# Mutating a minibinder against a DUF3168 domain-containing protein

Sequence of the target, a DUF3168 domain-containing protein: MSIRESIANNLVDTLQAVITPVNIKYVTREPFDFAKLSSAQFPAILVRSAGEDREDSSIGGSITQRMATINYDLICYVKGSVIDTARNNIIAAIEDGLDVDRSRGGFALDTQITQVEIDEGSIDPVGGVIITVRVLYQYNRGAT

Sequence of the starting binder: DDDEDDELREMARFVRLALRLFRRLLRRAERNGGRYSREEREDLRNIIANIEAMLAAIEAELAERQ

The two are predicted to dock like this:
Amino acid sequence: MSIRESIANNLVDTLQAVITPVNIKYVTREPFDFAKLSSAQFPAILVRSAGEDREDSSIGGSITQRMATINYDLICYVKGSVIDTARNNIIAAIEDGLDVDRSRGGFALDTQITQVEIDEGSIDPVGGVIITVRVLYQYNRGAT
Amino acid sequence: DDDEDDELREMARFVRLALRLFRRLLRRAERNGGRYSREEREDLRNIIANIEAMLAAIEAELAERQ
């Protein structure tokens, strides 16, 4: 299992275990499953990889540790009578949940939320937020 | 019956939310082409197209029931 796959699995498992301030009821990596959800499964999160930056070494041929930053977009559905409160609660739940172990189960060096994009549309009683998570990890040349 | 129509209307609301979120994500990906690969952008377009078809099917079902 690649480091990238292990990090993605850790993100899903970590978020699915969150119970405060809101219980995250459904976490998936499958976008079409996400589109078919019912409100009983809210709050729900789709975890989607959103690109990776790797630091290339100028030392060709030698084995060195390398750094990579992988981005994930968390597409979140929420429901509530006060939708801004529901959005704030899922943002806090994700922040607190990911901060418990920034190492992604030992596969990463750090985890950071780098962007929160609130969907301010008027589709009551449901709302959305897109949260970008950056994960920093090391790998040996040829390992990933 | 009225319960089935209410469920379809609720489903349409959720599908519209999904569509809005994925369209926003695609716009962000097009502005930040260096971050997203060509394959990732194409995948977003395919997701959006499928969600659009889903919404159209729900709306057609609701129109038939009126």

Nothing was tested at the bench, and all structures and effects on binding described here are computed predictions.

Mutant 1. Lysine in place of Glu10 and glutamate in place of Arg35 made for a large predicted impairment relative to the starting binder. Glu10, in the binder's first helix, had hydrogen bonded to target Ser39. Arg35, in the loop between the binder's helices, had formed a salt bridge with target Asp73, touched Asn71 and hydrogen bonded to the backbone of Ala50. The mutant could not be placed reliably on the target. A glutamate near Asp73 would plausibly be repelled, but the two charge reversals came together, so neither could be singled out. The starting binder remained the current lead.

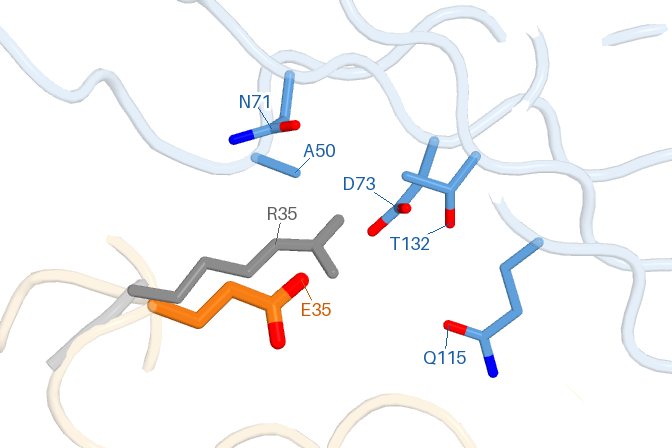
Glutamate in place of Arg35, laid onto the earlier pose near target Ala50, Asn71 and Asp73, with the old side chain gray, the new one orange and target residues blue. These views use one predicted model apiece and draw its polar contacts as dashes; the discussion ignores those that don't recur across predictions.

Mutant 2. What methionine in place of Arg24 did to predicted binding was strengthen it greatly. The arginine, in the first helix, had formed salt bridges with target Glu117 and Asp119. Methionine lay against those same residues and also reached the target's Ile130, while binder Arg20 gained a hydrogen bond to the backbone of target Glu120. Exposed salt bridges often contribute little, because water competes for both partners, so covering a hydrophobic strand residue with a flexible, nonpolar side chain may have been the better trade. This mutant became the current lead.

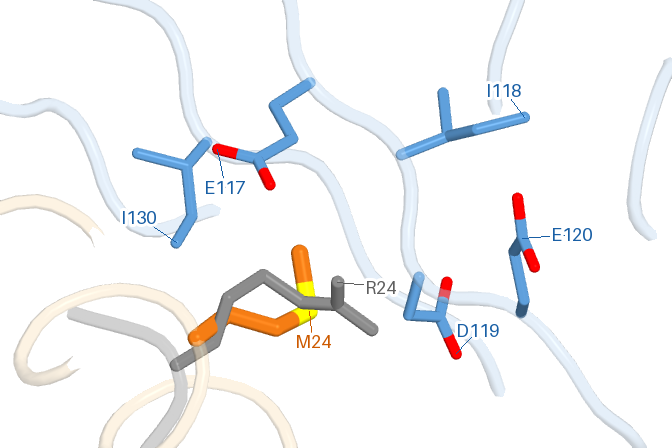
Methionine in place of Arg24, with target Glu117, Asp119 and Ile130.

Mutant 3. With valine in place of Arg16, the modelled binding was probably looser than that of the current lead. Arg16, also in the first helix, had only grazed Ile123 in a target loop, and valine made fuller contact with it, so the contacts did not explain the decline. Valine's branched side chain suits helices less well than arginine does, which may have cost more than the contact returned. The mutation was dropped.

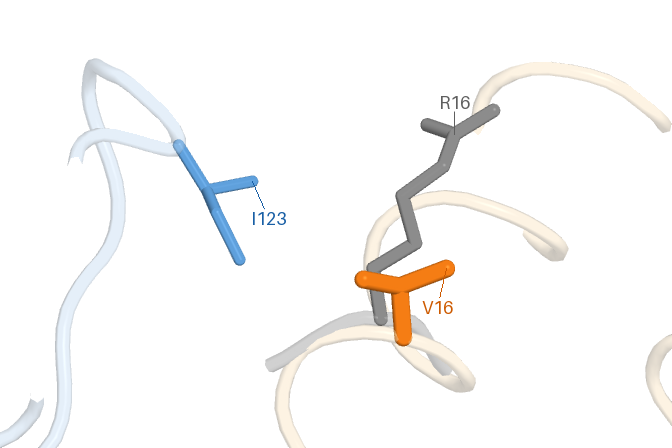
Valine in place of Arg16, with target Ile123.

Mutant 4. Valine in place of Phe22 came out as a probable impairment in the prediction. From the first helix, the phenylalanine ring had rested against Leu46 and Ile75 on the target's strands. Valine reached neither and touched target Phe32 instead. The likely lesson was that this hydrophobic patch needed a large nonpolar side chain to cover it, and that a different contact nearby was no substitute. Phe22 stayed.

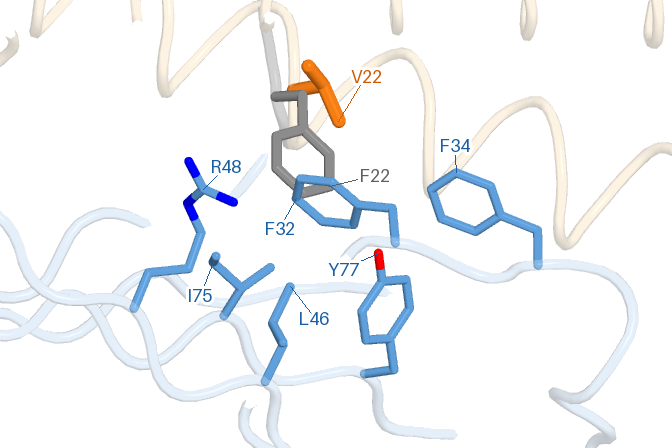
Valine in place of Phe22, with target Phe32, Leu46 and Ile75.

Mutant 5. The computed effect of phenylalanine in place of Leu21 was to weaken binding severely. The leucine had sat in the middle of the first helix's binding face, against target Ile75, Tyr77 and Gly128. With phenylalanine, no dependable arrangement of the complex emerged. Glycine leaves a shallow hollow on a strand's surface, and leucine apparently fitted this one in a way that a larger, rigid ring could not. The current lead kept Leu21.

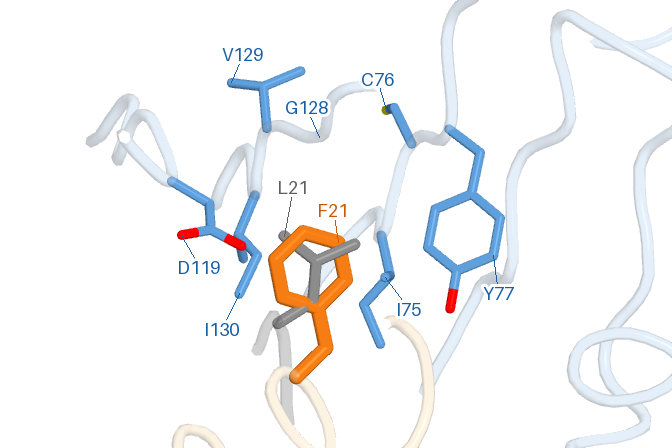
Phenylalanine in place of Leu21, with target Ile75, Tyr77 and Gly128.

Mutant 6. Glutamine in place of Leu17 gave a binder predicted to hold more loosely than the current lead. Leu17, one helical turn before Leu21, had nestled among target Tyr77, Ile123, Val126 and Gly127. Glutamine lost Ile123, kept the others and added a hydrogen bond to target Asp119. Meanwhile binder Arg20 lost its close contact with Asp119 and its bond to the Glu120 backbone. The new hydrogen bond presumably did not repay the cost of putting a polar group in a largely nonpolar site, and the mutation was not kept.

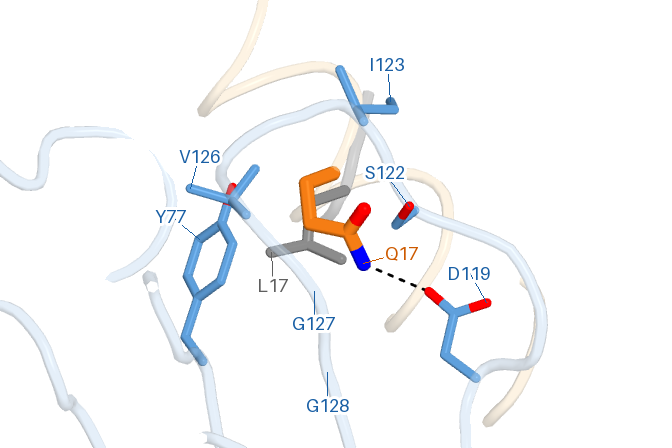
Glutamine in place of Leu17, with target Tyr77, Asp119, Ile123, Val126 and Gly127.

Mutant 7. Valine in place of Leu21, together with serine in place of Leu25, amounted to a large predicted impairment. Leu21 had covered target Ile75, Tyr77 and Gly128, and Leu25, a turn further along, had covered Asp73, Ile75 and Ile130. The binding mode of the mutant was left uncertain. Shortening both side chains probably hollowed out the hydrophobic center of the interface, although the share owed to each was unknown. Both leucines were retained.

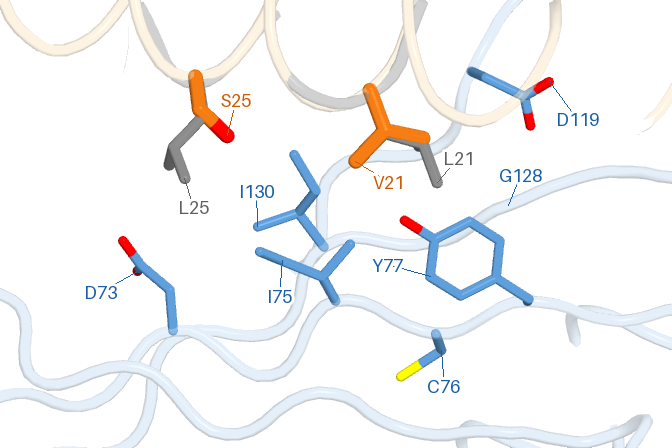
Valine in place of Leu21 and serine in place of Leu25, laid onto the earlier pose near target Asp73, Ile75, Tyr77 and Ile130.

Mutant 8. What alanine in place of both Val15 and Arg20 did to modelled binding was weaken it. Neither valine nor alanine at position 15 made lasting contact with the target. Arg20 had lain along target Asp119 and Ile123, forming a salt bridge with the aspartate and a hydrogen bond to the Glu120 backbone. Alanine lost all of this, and a new salt bridge from binder Arg27 to target Glu120 evidently did not compensate. Losing the arginine's hold on this acidic loop was the likelier cause, though it was not tested alone. The current lead was unchanged.

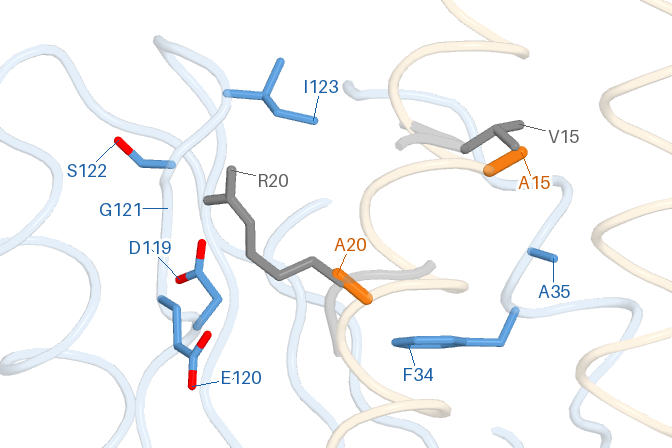
Alanine in place of Arg20 and Val15, with target Phe34, Asp119, Glu120 and Ile123.

Mutant 9. With histidine in place of Leu17 and valine in place of Tyr36, predicted binding was much looser than in the current lead. Histidine kept target Tyr77 and Val126 and hydrogen bonded to the latter's backbone, but gave up Ile123 and Gly127. In the binder's loop, Tyr36 had leaned on target Ala50 and hydrogen bonded to Asp73, whereas valine merely brushed Ala50. Either loss could have mattered. As in mutant 6, a polar residue at position 17 had gained a hydrogen bond at the expense of nonpolar contact. Neither mutation was carried forward.

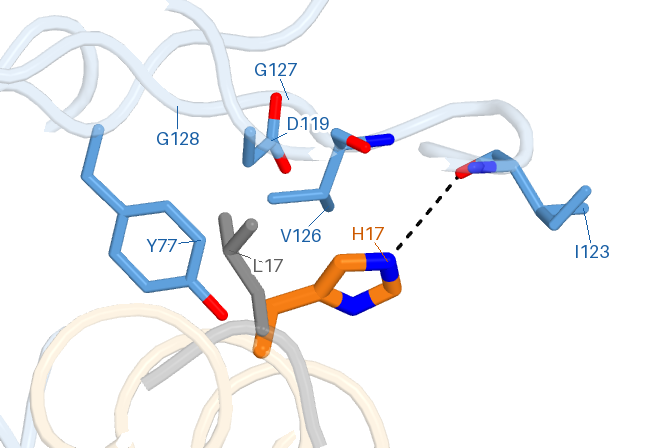
Histidine in place of Leu17, with target Tyr77, Ile123, Val126 and Gly127.

Mutant 10. Tryptophan in place of Tyr36 and lysine in place of Ile47 were together computed to be a probable impairment. Tryptophan preserved the contact with target Ala50 but not the hydrogen bond to Asp73. Position 47, in the second helix, was only at the fringe of the interface, skimming target Arg48 as isoleucine and Pro31 as lysine. Both mutants that replaced Tyr36 had lost the Asp73 bond, suggesting a role for the tyrosine hydroxyl, but each carried a second mutation. This pair was set aside too.

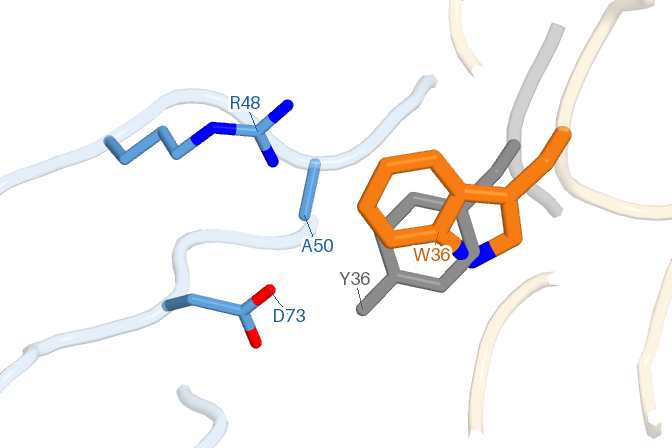
Tryptophan in place of Tyr36, with target Arg48, Ala50 and Asp73.

Mutant 11. The predicted effect of glutamate in place of Asp3 and serine in place of Ala18 was to strengthen binding. Position 3, near the start of the first helix, stayed clear of the target with either residue. Ala18 had fitted against target Phe34 and Tyr77, and serine kept both contacts while adding a hydrogen bond to Tyr77. A hydroxyl small enough to find a partner without disturbing the fit offered a plausible explanation, although the serine was never tried separately. Both mutations entered the current lead.

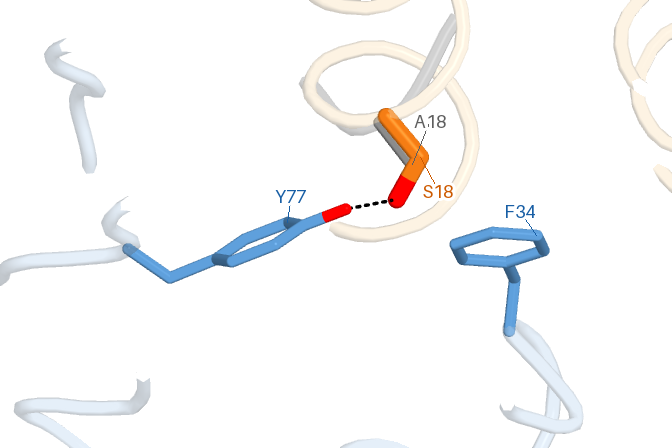
Serine in place of Ala18, with target Phe34 and Tyr77.

Mutant 12. Arginine in place of Met11 left the binder probably indistinguishable from the current lead in predicted binding. Met11, in the first helix, had touched Ala35 in a target helix. Arginine did the same and added a hydrogen bond to that residue's backbone. Both side chains are long and flexible, and this site seemed to accept either, with no evident reward for the extra bond. Met11 was kept.

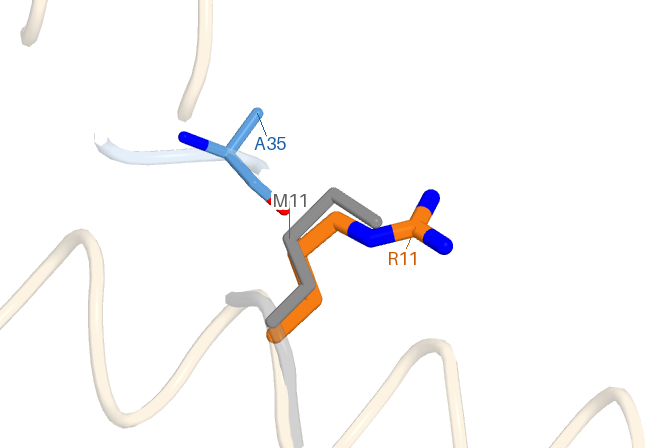
Arginine in place of Met11, with target Ala35.

Mutant 13. Tryptophan in place of Met24 proved a large impairment in the modelled complex. The ring kept target Asp119 and Ile130 but exchanged Glu117 for Ile118. Contacts also changed far along the helix: binder Glu10, Met11 and Arg13 let go of target Ser39, Ala35 and Ile123, respectively, while binder Ser18 picked up Ala35 and binder Phe22 picked up Pro31. Such a spread suggested that the bulky ring had shifted the whole helix. Read alongside mutant 2, position 24 appeared to need slenderness as well as hydrophobicity. The methionine remained.

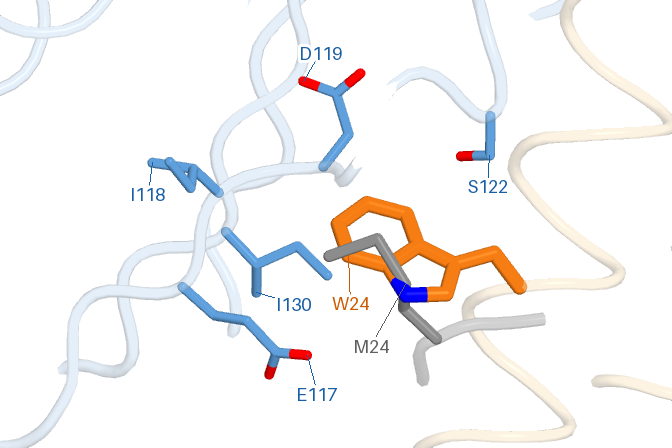
Tryptophan in place of Met24, with target Glu117, Ile118, Asp119 and Ile130.

Mutant 14. What leucine in place of Arg13 and isoleucine in place of Val15 did to computed binding was strengthen it. Arg13 had stretched across target Ile123, Pro125 and Val126 and hydrogen bonded to the Asp124 backbone, whereas leucine touched only Ile123 and Val126. Val15 had by this stage come to rest against target Phe34, which isoleucine hardly reached, and binder Leu21 lost a contact with target Ile130. These thinner contacts did not account for the gain. Leucine may have suited its nonpolar neighbors better than a charged residue, or isoleucine may have steadied the helix. The pair became part of the current lead.

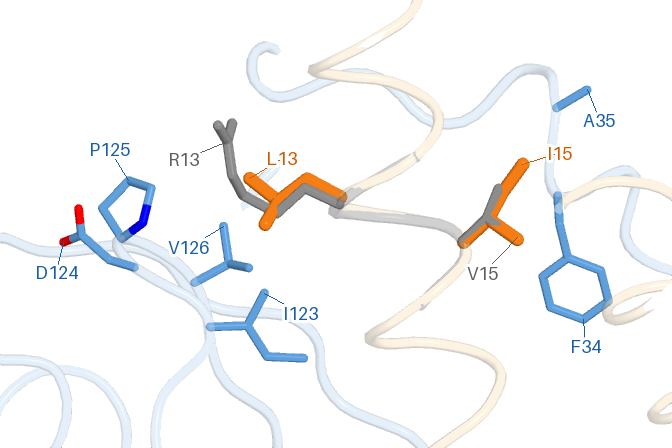
Leucine in place of Arg13 and isoleucine in place of Val15, with target Phe34, Ile123, Pro125 and Val126.

Mutant 15. With arginine in place of Met11 and glutamine in place of Arg35, predicted binding was probably no different from that of the current lead. Arg11 again touched target Ala35 and bonded to its backbone. In the current lead, Arg35 lay against target Asn71 without the starting binder's salt bridge, and glutamine made only glancing contact with Ala50, Gly51, Asn71 and Thr132. Since Arg11 alone had made little difference in mutant 12, the positive charge at position 35 seemed dispensable by this stage. Neither mutation was adopted.

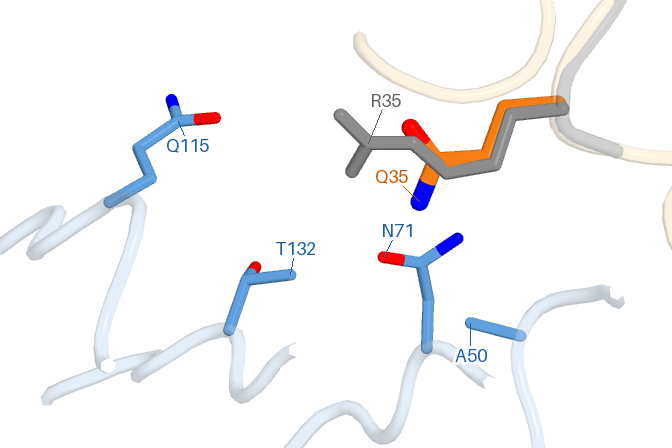
Glutamine in place of Arg35, with target Ala50, Asn71 and Thr132.

Mutant 16. Alanine in place of Leu13 and histidine in place of Phe22 added up to a probable impairment in the prediction. Alanine scarcely reached target Ile123 and Val126, which leucine had covered. Phe22 had spanned target Phe34, Leu46, Arg48 and Ile75, but the smaller, more polar histidine kept only Ile75. In the second helix, binder Ile47 and Ile51 also lost touch with target Phe34. Both mutations removed nonpolar surface, and the result agreed with mutant 4 without isolating position 22. The current lead stood.

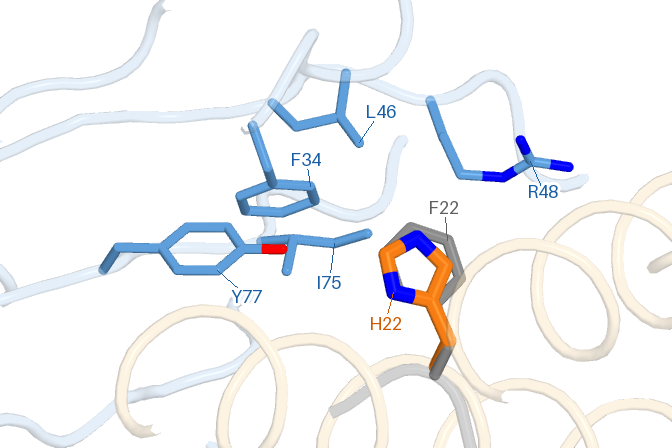
Histidine in place of Phe22, with target Phe34, Leu46, Arg48 and Ile75.

The best design overall was mutant 14, which had a confidently modelled interface and was predicted to bind far better than the starting binder. It carried glutamate in place of Asp3, leucine in place of Arg13, isoleucine in place of Val15, serine in place of Ala18 and methionine in place of Arg24.

Its sequence: DDEEDDELREMALFIRLSLRLFRMLLRRAERNGGRYSREEREDLRNIIANIEAMLAAIEAELAERQ

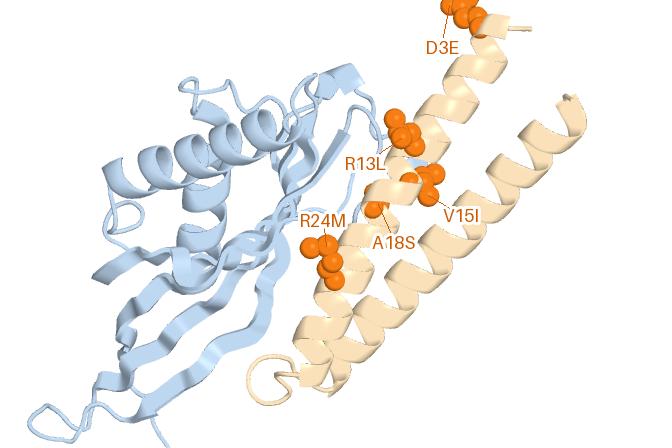
The whole final complex, with the target pale blue, the binder pale orange and the side chains that differ from the start shown as orange spheres.

The predictions favored a binder whose first helix laid well-fitted nonpolar side chains across the target's strands. Leu17 met target Tyr77, Ile123 and Val126, Leu21 filled the space by Ile75 and Gly128, Phe22 covered Phe34 and Leu46, and a slender Met24 joined Leu25 over Ile130. Leucine at position 13 and a small serine at position 18, bonded to target Tyr77, each belonged to a favorable pair of mutations. Binder Phe14, against target Phe42 and Val126, and Ile47 and Ile51, against target Phe34, extended the nonpolar contact, though none was varied alone.

Around this center, the favored design matched the target's charged and polar groups. Binder Arg20 paired with target Asp119, binder Arg28 with target Asp73 and Glu117, and binder Asp43 with target Arg48, while binder Tyr36 and Glu10 hydrogen bonded to target Asp73 and Ser39, respectively. Position 11 tolerated arginine, and position 35 appeared to tolerate glutamine. The predictions argued against larger rings at positions 21 and 24, polar residues at 17, smaller side chains at 22 and valine at 16. They also disfavored shortening Leu21 and Leu25 together, or reversing the charges at 10 and 35 together. On this target, an added hydrogen bond looked most promising when the nonpolar fit around it was preserved.